Q: The target is a cysteine protease with this sequence: MNKCNKVFQDSFGKKGTCVTACIASLLQIDFNEVPRFIDLVEGIEPYQEKANEFYRLIFGFLNDNGYAMARYHYGNKDEYLPFHSDENFFYIVCGTSKRGNDHAVIYNNGFPYHDPHGDDGFVSDPFVAEVIYKVSE

The starting design is a minibinder with this sequence: MQELVRRLAFVNHKFNKKYGAGYKKGGPNMEEFFSAEFGPEPNELIFSIIEDIPEDIRKELEEIFEEFGLLDKVEYVKR

A: All structures and binding outcomes here are computed predictions, not measurements.

Q: The first candidate is p.Ala9Glu, in the binder's first helix, where alanine rests against target Ala68 and Tyr133. What happens?

A: It is predicted to bind more weakly than the starting design, and no reliable bound arrangement emerges. A larger, charged side chain probably cannot fit this close, mostly nonpolar contact.

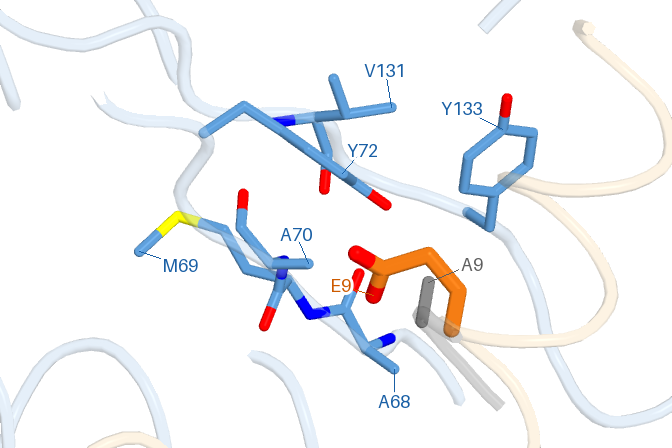
The p.Ala9Glu site near target Ala68 and Tyr133, with the old side chain gray, the new one orange and target residues blue. In every panel, a dashed line is a polar contact in that particular model; the text follows the consensus of the predictions, so the two can differ.

Q: In the same helix, Asn12 hydrogen-bonds to the backbone of target Met69. What about p.Asn12Ser?

A: The replacement is predicted to be neutral, so the starting design remains the incumbent. Serine makes the same bond, suggesting that either small polar residue serves.

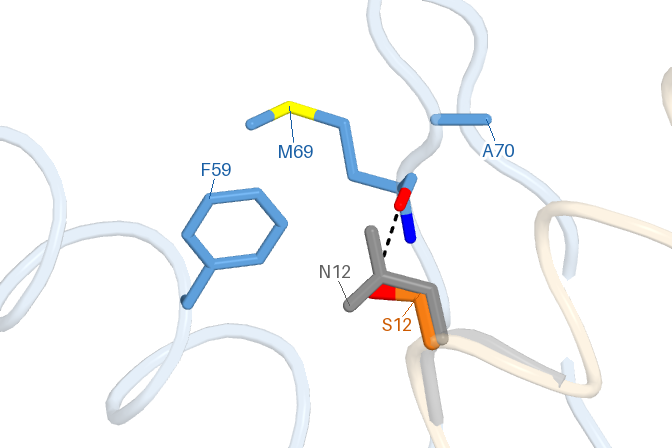
The p.Asn12Ser site with target Phe59, Met69 and Ala70.

Q: Binder Arg6, also in that helix, lies against target Tyr133. How does p.Arg6Met fare?

A: It performs about the same in silico and is not kept. Methionine still meets Tyr133, so that contact probably depends on the side chain's nonpolar length more than its charge.

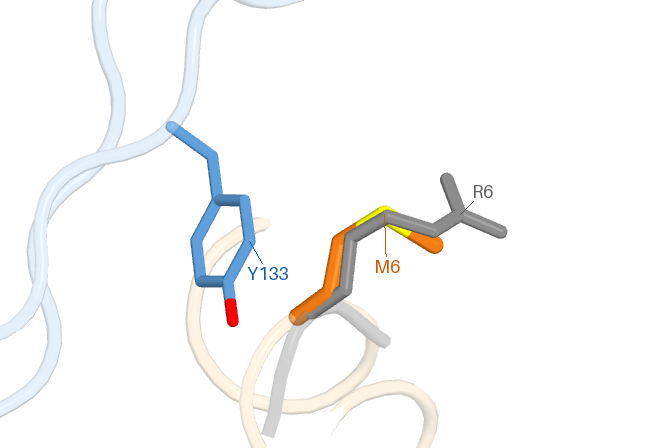
The p.Arg6Met site beside target Tyr133.

Q: Next come p.Gln2Ile, p.Tyr23Trp and p.Glu31Lys together. Helical Gln2 hydrogen-bonds to target Ser85 and touches Phe89. In the binder's loops, Tyr23 meets target Gly60, and Glu31 forms a salt bridge with target Arg71. What is the result?

A: The combination is predicted to be deleterious, and the binder has no dependable placement. Isoleucine cannot make glutamine's side-chain bond, tryptophan adds bulk, and lysine puts a positive charge near Arg71. Any of these could be responsible.

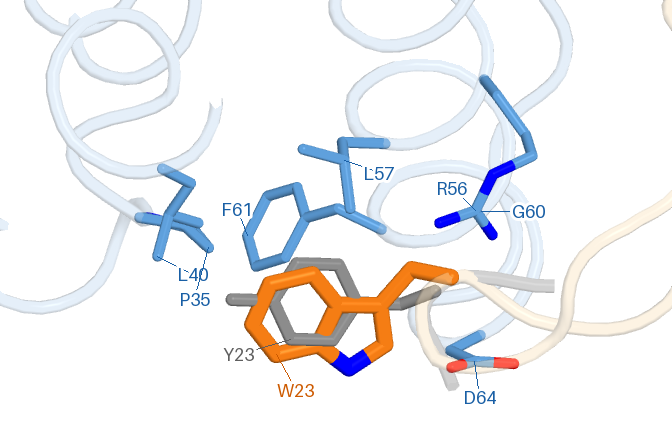
The p.Tyr23Trp site with target Arg56, Leu57 and Gly60.

Q: Phe38, in the binder's first strand, nestles among target Tyr72, Tyr74, Leu81, Phe83 and Ala129, and pairs backbones with His73. What does p.Phe38Tyr do?

A: It is predicted to destabilize the complex. Tyrosine keeps the pairing and adds a backbone bond to target Gly75, but loses Phe83 and Ala129. Its hydroxyl probably suits this hydrophobic pocket poorly.

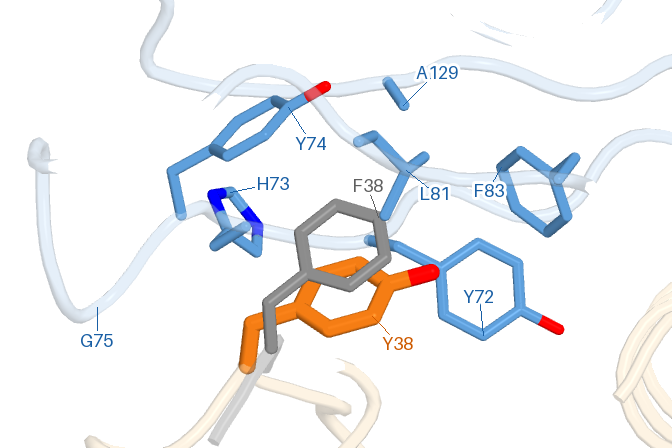
The p.Phe38Tyr site among target Tyr72, Tyr74, Leu81, Phe83 and Ala129.

Q: Asn16, in the binder's first helix, only grazes target Phe59 and Asn63. And p.Asn16Arg?

A: Predicted binding is essentially unchanged, and the incumbent stays. The longer arginine makes fuller contact with both residues, apparently to little benefit.

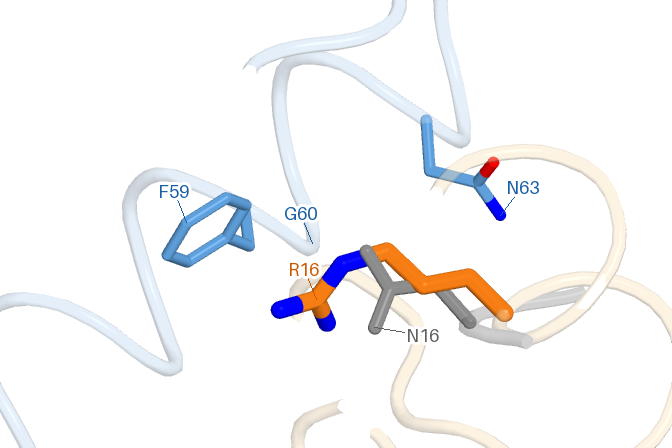
The p.Asn16Arg site with target Phe59, Gly60 and Asn63.

Q: Nearby, binder His13 hydrogen-bonds to target Asn63 and also touches Ala68 and Val135. What comes of p.His13Ser?

A: It is predicted to be harmless, but is not adopted. Serine retains the Asn63 bond and the Ala68 contact while losing Val135, so histidine's ring seems to add little.

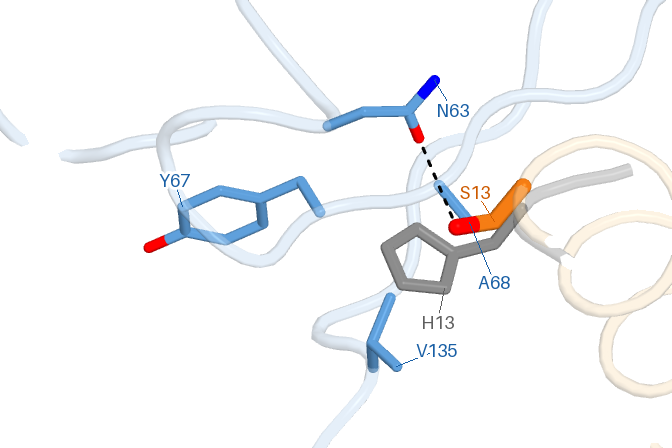
The p.His13Ser site with target Asn63, Ala68 and Val135.

Q: Ala21, in a binder loop, sits against target Arg56. How does p.Ala21Glu compare?

A: The prediction is neutral, leaving the incumbent in place. Despite the opposite charges, glutamate forms no lasting contact with Arg56 or any other target residue. Binder Asn12 also loses its bond to target Met69.

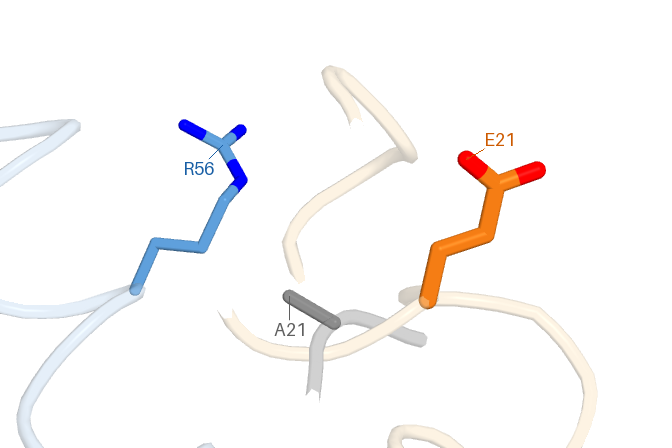
The p.Ala21Glu site near target Arg56.

Q: Back at binder His13, with its contacts to target Asn63, Ala68 and Val135, what about p.His13Tyr?

A: This candidate is predicted to bind more tightly and becomes the incumbent. Tyrosine touches the same residues without the hydrogen bond, while binder Asn16 now bonds to Asn63 and binder Phe10 reaches target Tyr133. A larger side chain may cover this patch better, though contacts are also lost elsewhere, including binder Gln2's bond to target Ser85.

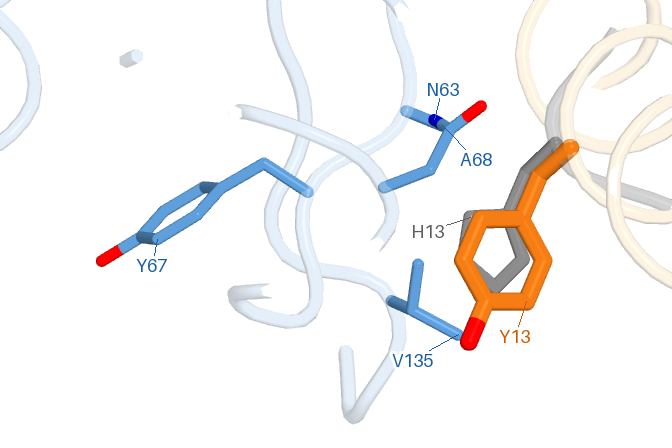
The p.His13Tyr site with target Asn63, Tyr67, Ala68 and Val135.

Q: Binder Lys25, in a loop, hydrogen-bonds through its backbone to target Arg56. What follows from p.Lys25Glu?

A: It matches the incumbent in silico and is set aside. Glutamate only brushes Arg56, and neighboring loop contacts lapse, while binder Glu31 gains a bond to target His73. Again, an acid near Arg56 yields no salt bridge.

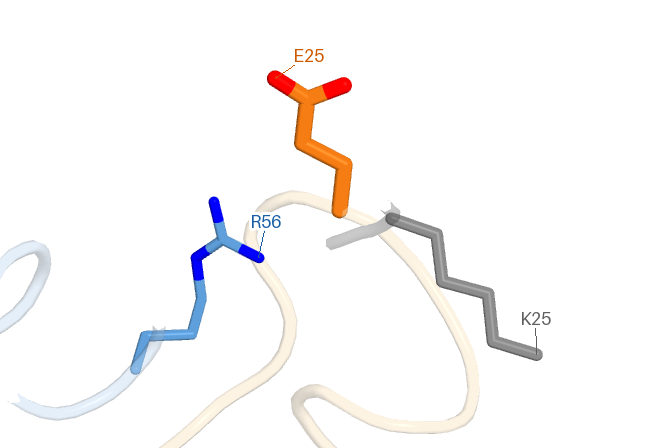
The p.Lys25Glu site near target Arg56.

Q: The incumbent's Tyr13 covers target Asn63, Ala68 and Val135. What is the effect of p.Tyr13Arg?

A: The replacement is predicted to be neutral, so tyrosine stays. Arginine covers the same residues and bonds to the backbone of Asn63. Since both do better than histidine, and serine does not, reach may matter more here than aromaticity.

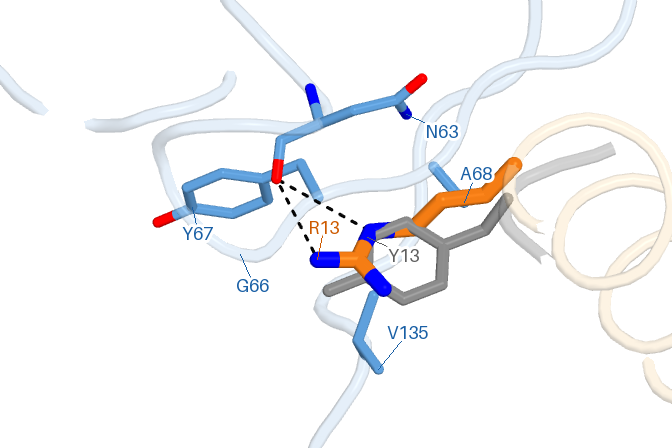
The p.Tyr13Arg site with target Asn63, Ala68 and Val135.

Q: Asn29, in a binder loop, has no persistent contact with the target. How does p.Asn29Phe fare?

A: It outperforms the incumbent in silico by a wide margin and takes its place. The ring settles against Asn52, Tyr55, Arg56 and Phe59 on a target helix, and burying this nonpolar surface probably explains the gain. Binder Gln2 also regains its bond to target Ser85, though some contacts elsewhere fade.

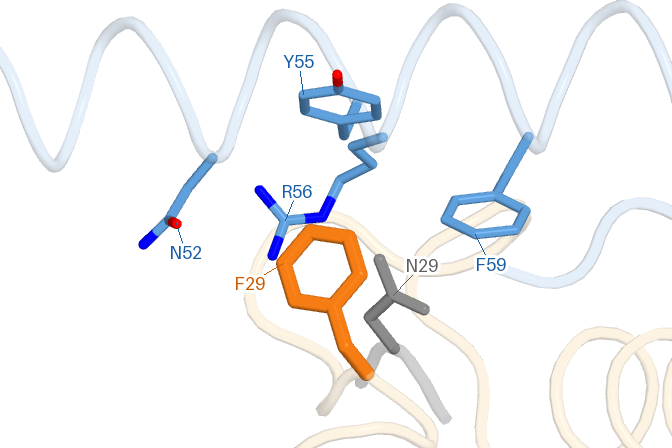
The p.Asn29Phe site with target Asn52, Tyr55, Arg56 and Phe59.

Q: Another candidate combines p.Asn12Ser, p.Asn16Asp and p.Pro40Glu. Binder Asn12 bonds to the backbone of target Met69, binder Asn16 bonds to target Asn63, and the loop residue Pro40 makes no lasting contact. What happens?

A: The set is predicted to be harmful. Both bonds survive and the new glutamate skims target Leu81, but binder Ala9 and Phe10 lose target Ala68. Serine was neutral alone on an earlier design, so the added negative charges or the lost proline rigidity may be responsible, though neither is isolated.

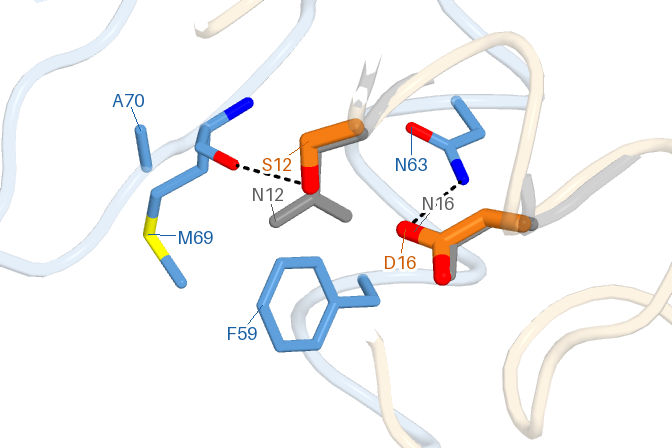
The p.Asn12Ser and p.Asn16Asp sites with target Phe59, Asn63 and Met69.

Q: What about p.Asn16Met alone, at the binder residue that bonds to target Asn63?

A: It is predicted to bind about as well as the incumbent, which stays. Methionine exchanges the bond for contact with target Phe59, apparently an even trade.

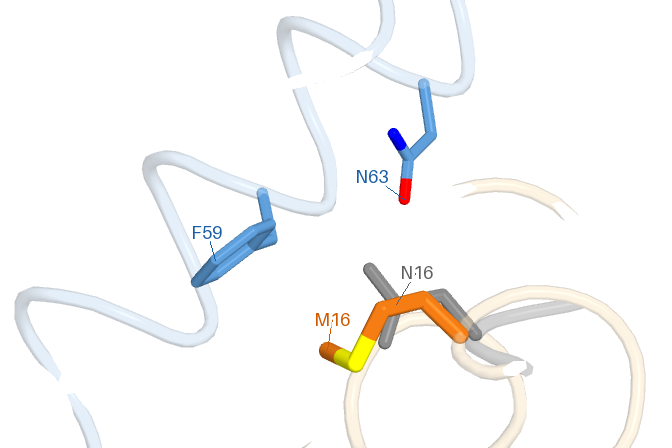
The p.Asn16Met site with target Phe59 and Asn63.

Q: Now p.Asn16Met comes with p.Leu45Phe and p.Glu60Asp. Binder Asn16 bonds to target Asn63, Leu45 in the binder's second strand touches target Tyr72, and Glu60 in its second helix has no stable contact. What is the outcome?

A: Together they are predicted to be beneficial, and all three enter the incumbent. Met16 meets target Phe59, Phe45 spans target Tyr72 and Phe83, and Asp60 stays off the interface. Binder Phe38 and Pro42 also gain target Tyr80 and Leu81, respectively. With methionine neutral alone, the added aromatic contact is a plausible cause, but no candidate separates it from the other changes.

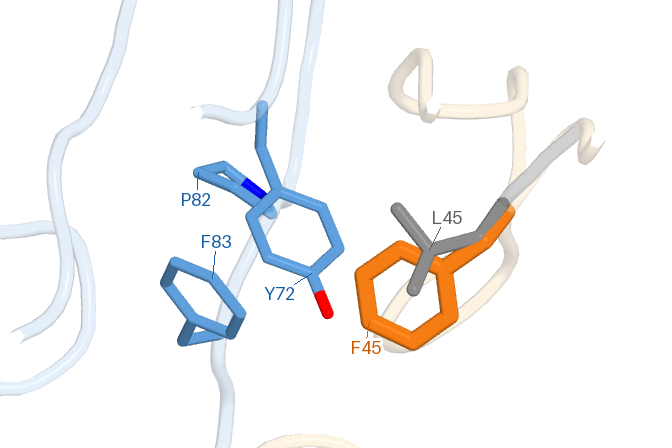
The p.Leu45Phe site with target Tyr72, Pro82 and Phe83.

Q: Consider p.Lys25Val, p.Ala36Gly and p.Phe38Trp. Binder Lys25 now just grazes target Glu53 and Arg56. Binder Ala36 and Phe38 both pair backbones with target His73 and touch Tyr72, and Phe38 also meets Tyr74, Tyr80, Pro82, Phe83 and Ala129. How do they fare?

A: The candidate is predicted to bind far more weakly. The binder shifts, both backbone pairings vanish, and tryptophan keeps only Tyr72, while valine's contact is as faint as lysine's. Glycine may loosen the strand and tryptophan may overfill the pocket, but their shares cannot be separated.

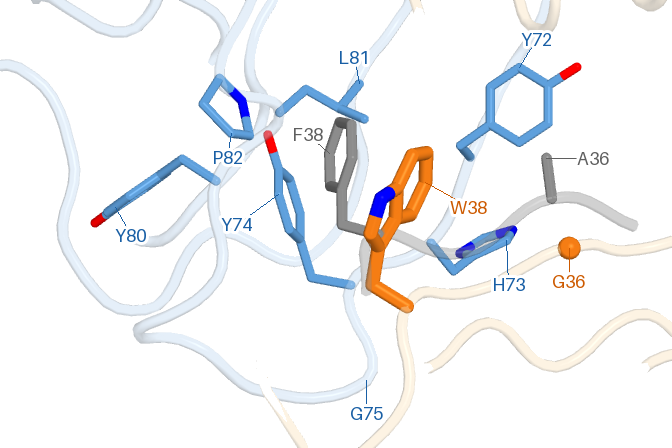
The p.Phe38Trp and p.Ala36Gly sites with target Tyr72, His73, Tyr74 and Tyr80.

Q: With binder Phe38 still in that pocket and paired with target His73, what does p.Phe38Leu do?

A: It underperforms in silico. Leucine preserves the pairing and touches target Tyr72 and Tyr74, but loses the rest of the pocket as the binder shifts. Taken with the tyrosine result, this suggests the site needs phenylalanine's size and shape as well as its nonpolar character.

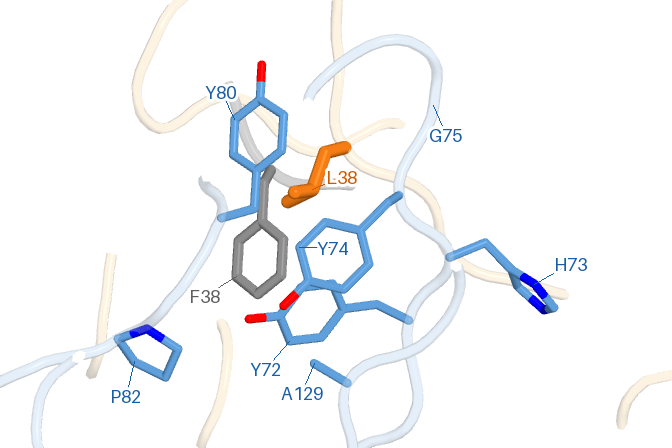
The p.Phe38Leu site with target Tyr72, Tyr74, Tyr80, Pro82 and Ala129.

Q: Which design is best overall?

A: It carries p.His13Tyr, p.Asn16Met, p.Asn29Phe, p.Leu45Phe and p.Glu60Asp, and is predicted to bind far more tightly than the start, with a confidently modelled interface. Its sequence is: MQELVRRLAFVNYKFMKKYGAGYKKGGPFMEEFFSAEFGPEPNEFIFSIIEDIPEDIRKDLEEIFEEFGLLDKVEYVKR

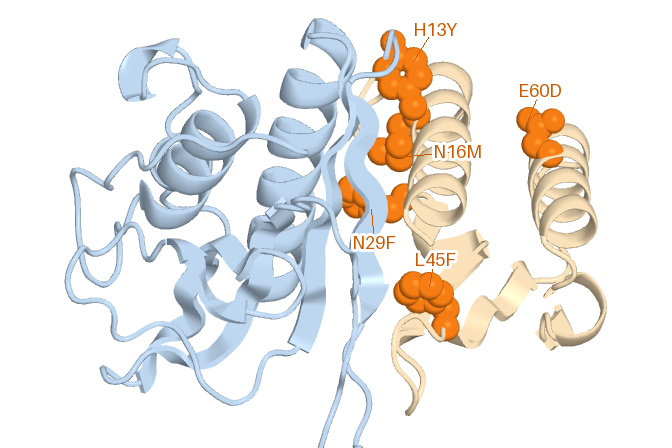
The final complex, with the target pale blue, the binder pale orange and side chains that differ from the start as orange spheres.

Q: What does this target want from a binder?

A: The predictions favor phenylalanine at binder position 29, against the target helix bearing Tyr55 and Phe59, and at 38, in the pocket around target Tyr72 and Tyr74. Binder residues 36 and 38 pair backbones with target His73. Phenylalanine at 45 may extend that aromatic cluster, though its support comes only from a combination.

Along the binder's first helix, they favor small alanine at 9 and a large residue, tyrosine or arginine, at 13. Position 12 accepts asparagine or serine, and 6 and 16 tolerate arginine or methionine. The best design also retains Gln2's bond to target Ser85 and Glu31's salt bridge to target Arg71, though neither is probed alone.

The predictions argue against glutamate at binder position 9, against tyrosine or leucine at 38, and, less certainly, against tryptophan there or glycine at 36. Acids at 21 or 25 bring no predicted gain from target Arg56. The largest predicted gain comes from placing an aromatic ring on a patch of target surface that the old side chain left unused.